Interviewer: The target is a GH36 C-terminal domain-containing protein from Lactiplantibacillus: MIKYQQLKSTFIKAHFYRLPTTRHVVAWLLVTADKKQAICCYLNGLNSAVKTQHPLPLHYLDAELTYSDSSGNSYTGHQLNTMGIPLKPTNADFTSQLIYLRQS

The starting binder is a nanobody, numbered sequentially rather than by an antibody scheme: QVQLQESGGGLVQAGGSLRLSCAASAALSDIILMGWYRQAPGKERAAAAAAGINGNTDAADSVKGRFTISRDNAKNTVYLQMNSLKPEDTAVYYCAAILWDDNGPTYWGQGTQVTVSS

Computed backbone of the complex, before any changes:
């Protein structure tokens, strides 16, 4: 069972950023003050159903840290801030992706 | 599961105000982000305002200063106060919630119509 109450306490003082995106998506990033944990929230719009998604730059992470997602993939903060995190393609409107990142 | 129930839509003259409400049923601690999205005729659905789990808020540039989102955690409810309404604010307004889930769906309300007459 995921520990939602522990995540709430971790992120209650986090910084909340709207990420620059292309016209078919909206995205936000929650980043803890020490930048060791982040949550990226990504939402597709109506016209995104059959589109190749560009990676989403996160901008606000610590470039010197390494982060892991819940699937075990690793990224440097520099890569995430500049080149971006890959997003899963989708053919359905109004879908979301939530990506938890933590320092590894 | 989260059920979202919207209220407060309607017809209003330009310059007027409306307050939309979106009540979430249970498990609000599982919601990372709640917000309001709108879709005008012939346009894509776009975010109007959002509130994160930490209480911070964001609003689209086109409505900044006129729309204020707030969240009442005790009532599991998000509000959108819309002031100084303009005809271009005419749209169906949807409440949405994103849960902590690797691959779960976005939860959407049914939408409420806001019509601003000139």
């Amino acid at each position: 069972m995921i520990k939602y109450q522990q995540l709430k306490s971790t992120f209650i003082k986090a910084h909340f950023y709207r990420l620059p995106t292309t016209r078919h998506v909206v995205a936000w990033l929650l980043v803890t003050a020490d930048k060791k944990q982040a949550i990226c929230c990504y939402l597709n719009g109506l016209n995104s159903a059959v589109k190749t998604q560009h990676p989403l730059p996160l901008h606000y992470l610590d470039a010197e840290l390494t982060y892991s997602d819940s699937s075990g993939n690793s990224y440097t903060g520099h890569q995430l801030n500049t080149m971006g995190i890959p997003l899963k393609p989708t053919n359905a409107d109004f879908t979301s992706q939530l990506i938890y990142l933590r320092q590894s | 599961q989260v059920q979202l129930q919207e209220s407060g839509g309607g017809l209003v003259q330009a310059g007027g105000s409306l307050r939309l409400s979106c009540a979430a049923s249970a498990a609000l601690s599982d919601i990372i982000l709640m917000g309001w999205y709108r879709q005008a005729p012939g346009k894509e659905r776009a975010a109007a305002a959002a509130a994160g789990i930490n209480g911070n808020t964001d609003a689209a540039d086109s409505v900044k200063g006129r729309f204020t989102i707030s969240r009442d955690n005790a009532k599991n409810t998000v509000y959108l106060q819309m002031n100084s309404l303009k005809p271009e604010d005419t749209a169906v307004y949807y409440c949405a919630a994103i849960l902590w889930d690797d691959n779960g769906p976005t939860y959407w309300g049914q939408g409420t119509q806001v019509t601003v007459s000139s």

Where do they meet?

Designer: On a largely hydrophobic target surface, formed by strands carrying Phe16, Trp28, Cys41 and Leu98 and a helical stretch around Tyr4. All three binder CDRs and some framework take part. Every structure and binding outcome here is computed, not measured.

Interviewer: Binder Asn54 touches target Ile12 and hydrogen-bonds to the Ala14 backbone, while binder Pro105 grazes target Ser96. Does Asn54Gly/Pro105Arg hurt binding?

Designer: No, predicted binding is essentially unchanged. Binder Asn56 takes over the bond to target Ala14, which may offset the loss, and the arginine stays peripheral. The parent sequence stands.

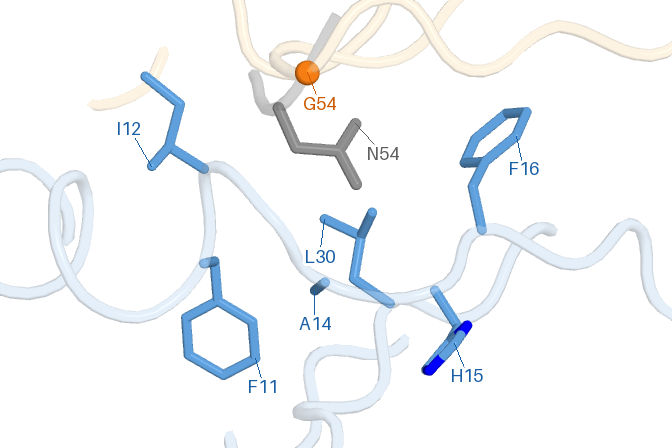
Asn54Gly near target Ile12 and Ala14, with the old side chain gray, the new one orange and target residues blue. Only one of the repeated predictions is pictured each time, with dashes for its possible hydrogen bonds; the discussion ignores those that don't recur across predictions.

Interviewer: In CDR1, Ile32 rests against target Ile39, Cys41 and Leu98. Binder Leu99 only brushes that Leu98. Would I regret ordering Ile32Leu/Leu99Ile?

Designer: Not really; modelled binding holds steady, so neither is kept. The binder's new Leu32 meets target Leu30 and Leu98, apparently trading one hydrophobic fit for another.

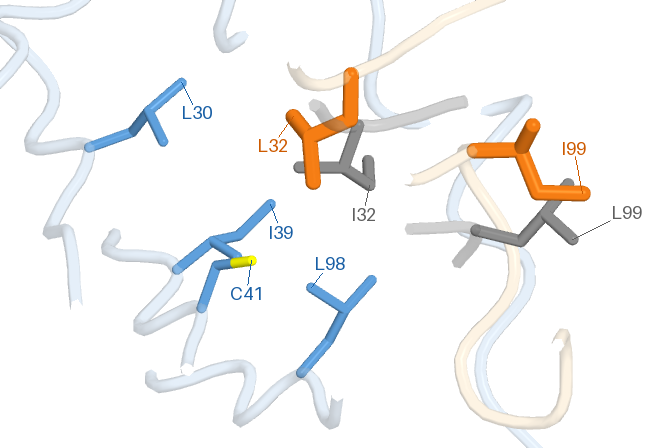
Ile32Leu/Leu99Ile with target Leu30, Ile39, Cys41 and Leu98.

Interviewer: Take the same Ile32 with CDR3's Ile98, which lies against target Ser96. Is Ile32His/Ile98Thr neutral?

Designer: No, it is predicted to be severely detrimental, with no reliable bound arrangement. Polar groups probably suit this greasy surface poorly, though either replacement could be responsible.

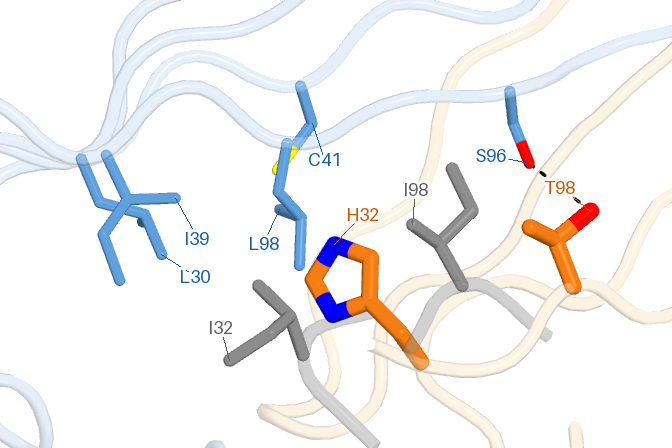
Ile32His/Ile98Thr with target Leu30, Ile39, Cys41, Ser96 and Leu98.

Interviewer: Binder Trp100 spans target Ile2, Tyr4, Leu7, Ile39, Leu98 and Tyr100, while binder Pro105 is marginal. What happens with Trp100Leu/Pro105Tyr?

Designer: Predicted binding stays put. The leucine reaches only target Leu7 and Lys8, but binder Ile53 picks up target Phe11. A smaller hydrophobe may suffice, although the contacts don't fully explain the tolerance.

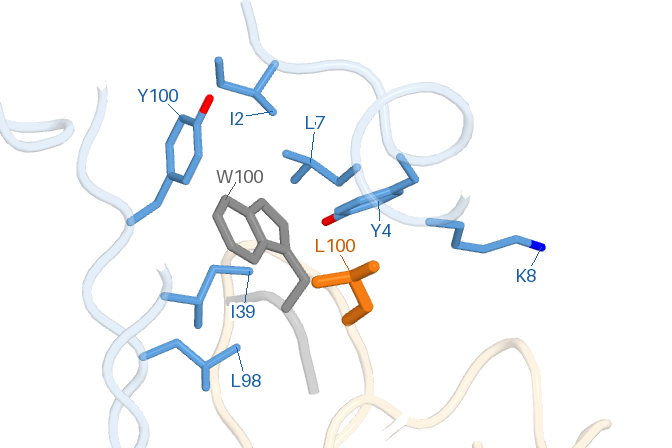
Trp100Leu with target Ile2, Tyr4, Leu7, Lys8, Ile39, Leu98 and Tyr100.

Interviewer: CDR2's Ala50 sits on target Trp28, and CDR3's Gly104 skims target Ser96. How would Ala50Asn/Gly104Asp change the interaction?

Designer: It likely wouldn't, by the prediction. The asparagine still touches target Trp28, perhaps preserving what matters there, and the aspartate finds no lasting partner.

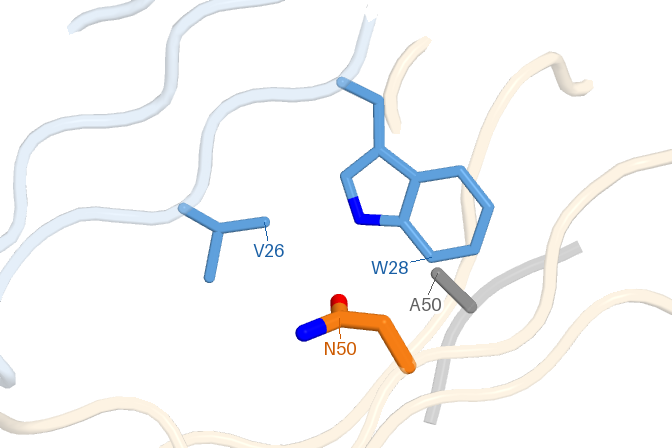
Ala50Asn beside target Val26 and Trp28.

Interviewer: Binder Thr57 hardly reaches target Phe16. Does Thr57Ala/Gly104Asp, with that same glycine replacement, hurt binding?

Designer: No, computed binding is about the same. Neither new side chain holds a steady contact, and the old residues probably contributed little.

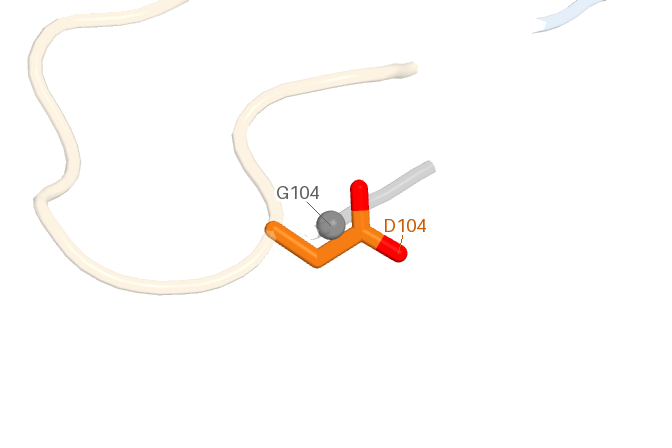
Gly104Asp, with no target residue close enough to draw.

Interviewer: Binder Gly52 just brushes target Phe16, as binder Leu99 does target Leu98. Would I regret Gly52Leu/Leu99Ser?

Designer: Not really; expected binding is unchanged. Binder Leu52 settles against target Phe16 and Leu30, but binder Leu33 loses that phenylalanine and Asn54 loses its bond to target Ala14. Gains and losses seem to cancel.

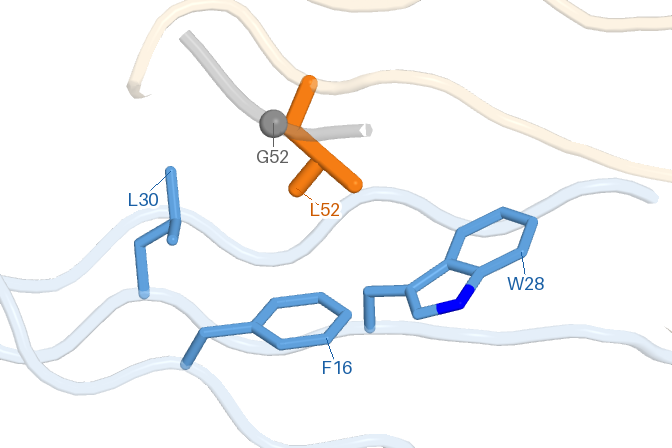
Gly52Leu with target Phe16, Trp28 and Leu30.

Interviewer: CDR1's Asp30 leans on target Tyr4. Is Asp30Tyr/Leu99Tyr, again changing marginal binder Leu99, neutral?

Designer: Yes, neutral in the prediction. Binder Tyr30 keeps that contact, and Tyr99 stays marginal. Binder Ser29 gains a backbone hydrogen bond to target Tyr4 while binder Thr106 loses one to target Ser96, plausibly an even exchange.

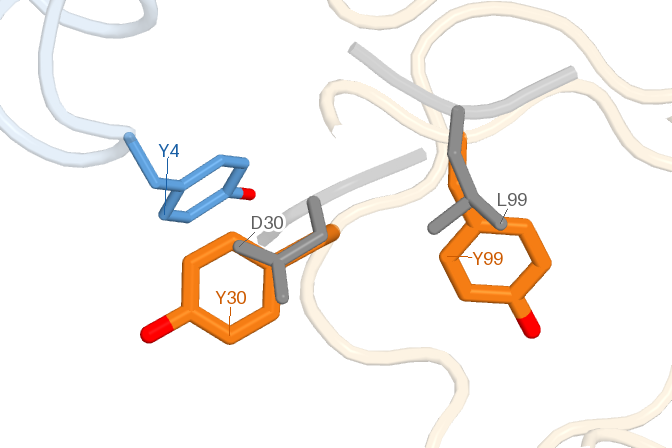
Asp30Tyr/Leu99Tyr with target Tyr4.

Interviewer: Binder Ile32 still covers target Ile39, Cys41 and Leu98, and binder Ala50 touches target Trp28. What happens with Ile32Phe/Ala50Tyr?

Designer: Modelled binding stays level, so the parent sequence remains the original. The phenylalanine adds target Leu30 and the tyrosine adds target Leu43, but binder Trp108 loses that Leu43. The rings apparently fit, but merely redistribute packing.

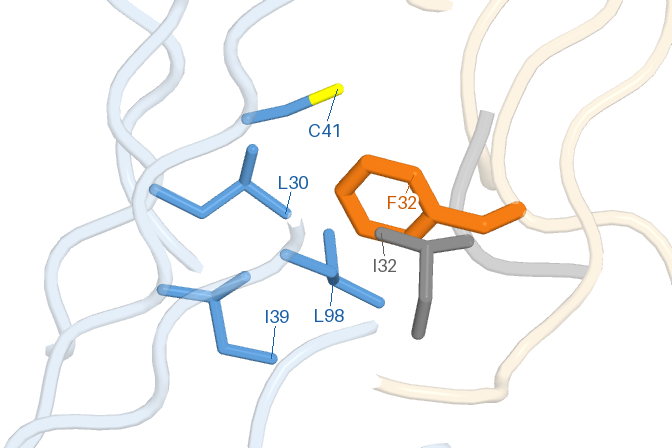
Ile32Phe with target Leu30, Ile39, Cys41 and Leu98.

Interviewer: How would Thr57Val/Trp100Thr change things, given binder Thr57's faint contact and Trp100's broad reach around target Leu7 and Ile39?

Designer: It would weaken predicted binding. The valine stays peripheral, and the threonine retains only target Tyr4. Since leucine was tolerated at binder position 100, I suspect threonine is too small and polar, though it isn't tested alone.

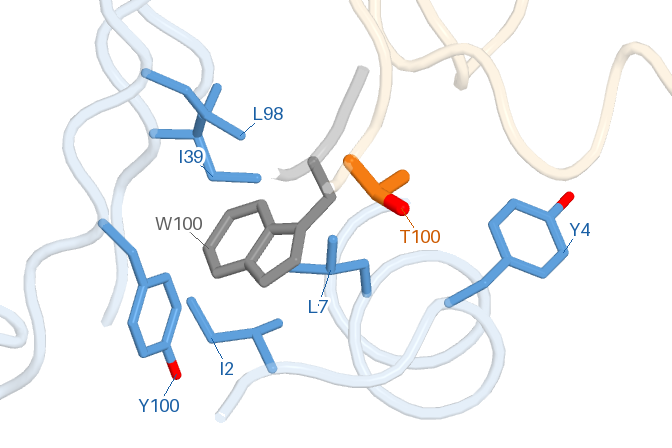
Trp100Thr with target Ile2, Tyr4, Leu7, Ile39, Leu98 and Tyr100.

Interviewer: CDR1's Leu33 lies against target Phe16 and Trp28. Does Leu33Ile hurt binding?

Designer: No, it is predicted to help, and this candidate becomes the parent sequence. Isoleucine keeps both aromatic partners and adds target Cys41, while binder Trp100 gains target Phe11. Branching nearer the backbone probably fits these strands better. As the only replacement, it earns the credit.

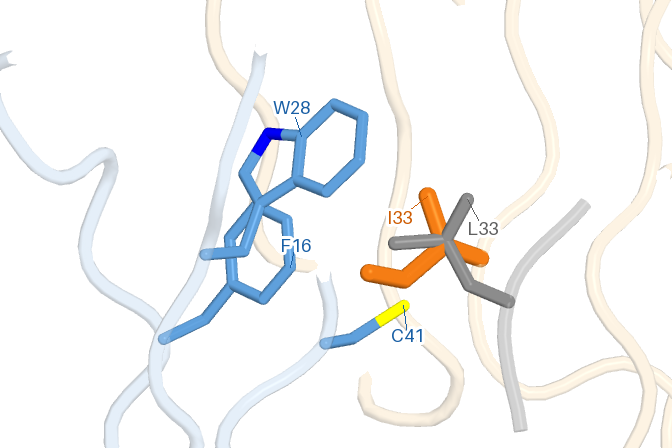
Leu33Ile with target Phe16, Trp28 and Cys41.

Interviewer: That Ile33 now touches target Phe16, Trp28 and Cys41, and CDR3's Asp102 meets target Tyr4. Would I regret Ile33Pro/Asp102Trp?

Designer: Probably; predicted binding gets much worse, and no dependable complex emerges. Proline may distort CDR1, or tryptophan may crowd the target, but the pair can't separate those explanations.

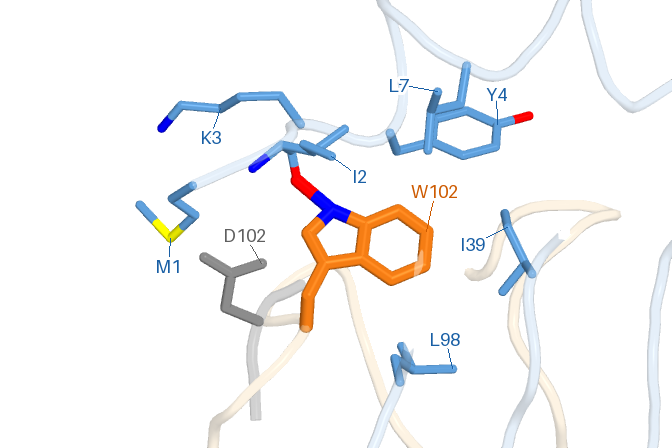
Asp102Trp with target residues including Ile2, Tyr4, Leu7 and Leu98.

Interviewer: In CDR2, Asn56 rests on target Phe16, and Asp58 forms a salt bridge with target Arg18. Is Asn56Gly/Asp58Trp neutral?

Designer: No, it is predicted to be beneficial, and both join the parent sequence. The salt bridge goes, but the tryptophan lies against that arginine, possibly making a cation–pi interaction. The glycine largely releases target Phe16, while binder Asn54 packs against target Ile12 and Ala14. Either replacement could drive the gain.

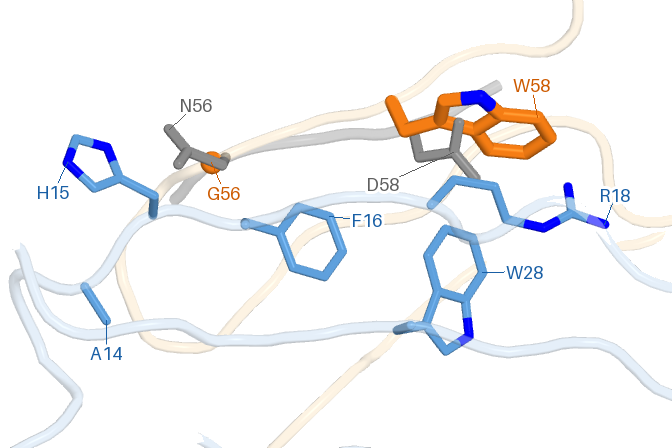
Asn56Gly/Asp58Trp with target Ala14, His15, Phe16, Arg18 and Trp28.

Interviewer: Binder Ala51 grazes target Phe16. Binder Asp102 touches target Tyr4 and now pairs with Lys88. What happens with Ala51Leu/Asp102Pro?

Designer: Computed binding increases, and both are carried forward. The proline gives up the salt bridge, keeps target Tyr4 and makes a backbone-to-backbone hydrogen bond with target Leu98. It may steady CDR3 against that strand. The leucine remains marginal, though an indirect contribution is possible.

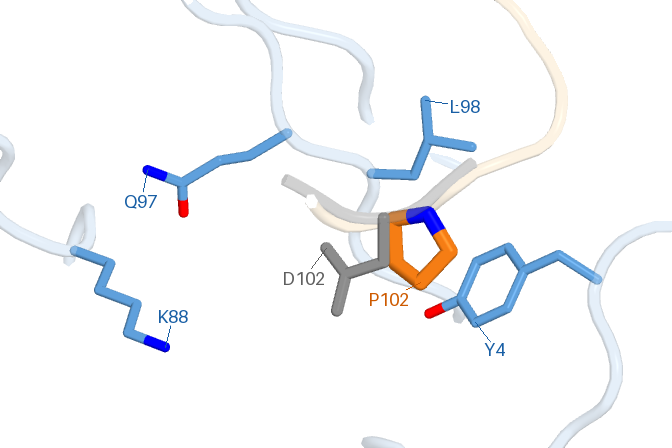
Asp102Pro with target Tyr4, Lys88, Gln97 and Leu98.

Interviewer: Binder Ile32 now contacts target Leu30, Ile39, Cys41 and Leu98, while binder Asn54 touches target Ile12 and bonds to Ala14. How would Ile32Leu/Asn54Gly change the interaction?

Designer: It would strengthen it in the model, giving a new parent sequence. The leucine keeps target Leu30 and Leu98, and the glycine skims target Phe11 through Ala14. Binder Ile33, Ala50 and Trp58 gain target Leu30, Phe16 and Trp28, respectively, suggesting closer seating. Each replacement appeared earlier in a neutral pair, so context seems to matter.

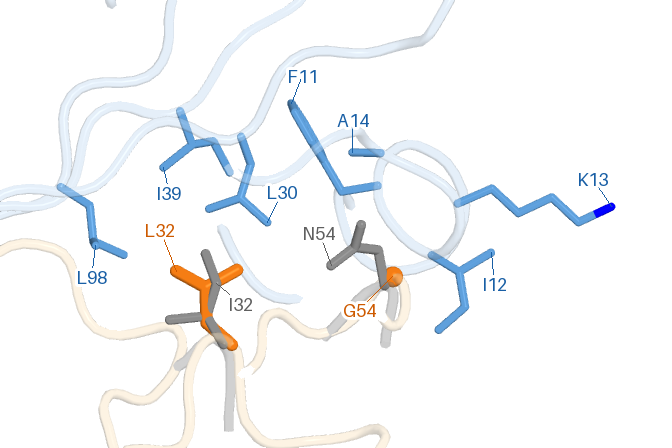
Ile32Leu/Asn54Gly with target residues including Ile12, Ala14, Leu30 and Leu98.

Interviewer: Beside that lightly touching Gly54, consider binder Asp101, which brushes target Ser96 and Leu98. Does Gly54Ile/Asp101Tyr hurt binding?

Designer: Yes, it hurts predicted binding badly. The isoleucine packs against target Ile12 and Ala14, and the tyrosine stays peripheral, but binder Ile33 loses target Leu30 and Trp100 loses target Phe11. The added bulk may prop the surfaces apart.

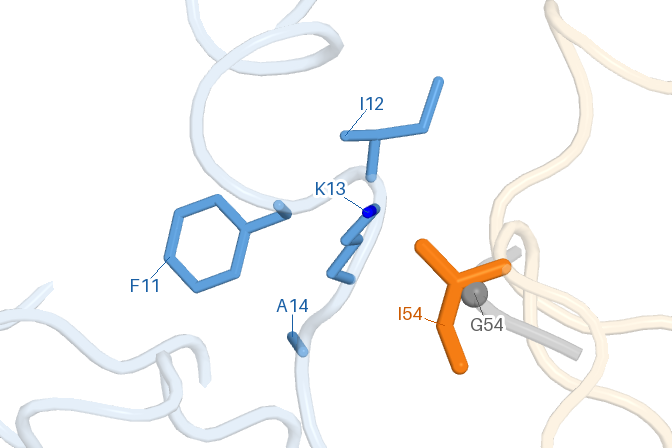
Gly54Ile with target Phe11, Ile12, Lys13 and Ala14.

Interviewer: From the same Gly54, with binder Leu99 still grazing target Leu98, would I regret Gly54Tyr/Leu99Met?

Designer: Probably; expected binding is far worse. The tyrosine meets target Phe11 and Ile12 and hydrogen-bonds to the Lys8 backbone. Yet binder Ile33 loses target Leu30, Trp58 loses target Trp28, and Gly104 loses its backbone pairing with target Ser96. Binder position 99 has tolerated varied side chains, so bulk at 54 is the likelier cause.

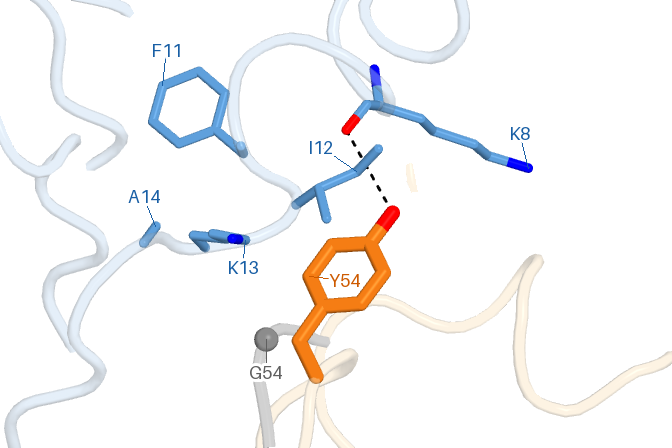
Gly54Tyr with target Lys8, Phe11, Ile12, Lys13 and Ala14.

Interviewer: Which candidate comes out best?

Designer: The one carrying Ile32Leu/Leu33Ile/Ala51Leu/Asn54Gly/Asn56Gly/Asp58Trp/Asp102Pro, predicted with a confident interface to bind far better than the start: QVQLQESGGGLVQAGGSLRLSCAASAALSDILIMGWYRQAPGKERAAAAALGIGGGTWAADSVKGRFTISRDNAKNTVYLQMNSLKPEDTAVYYCAAILWDPNGPTYWGQGTQVTVSS

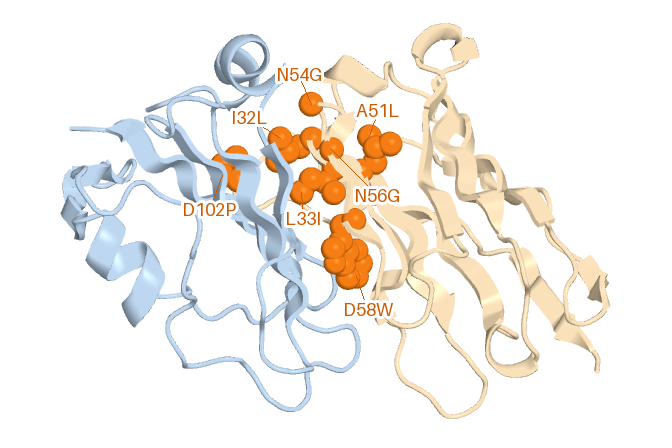
The final complex, target pale blue and binder pale orange, with side chains that differ from the start as orange spheres.

Interviewer: So what does this target want from a binder?

Designer: The predictions favor a snug hydrophobic center. That means leucine at binder position 32 against target Leu30 and Leu98, and isoleucine at 33 against target Phe16, Trp28, Leu30 and Cys41. Binder Ile98 adds packing on target Cys41 and Ser96. Position 100 suits a sizeable hydrophobe, with tryptophan covering the target's helical stretch from Tyr4 to Phe11.

Around that center, they favor binder Trp58 against target Arg18 and Trp28, glycines at 54 and 56, and Pro102, although these all arrived in pairs. The backbones of binder Pro102, Gly104 and Thr106 hydrogen-bond to target Leu98, Ser96 and Phe94, while framework Tyr37 and Trp108 cover target Leu43, Leu46 and Phe94.

They argue against bulk at binder position 54 and a small polar residue at 100, and against the combinations of polar residues at 32 and 98 or proline at 33 with tryptophan at 102. An extra local contact seems worth little if it unseats the rest of the interface.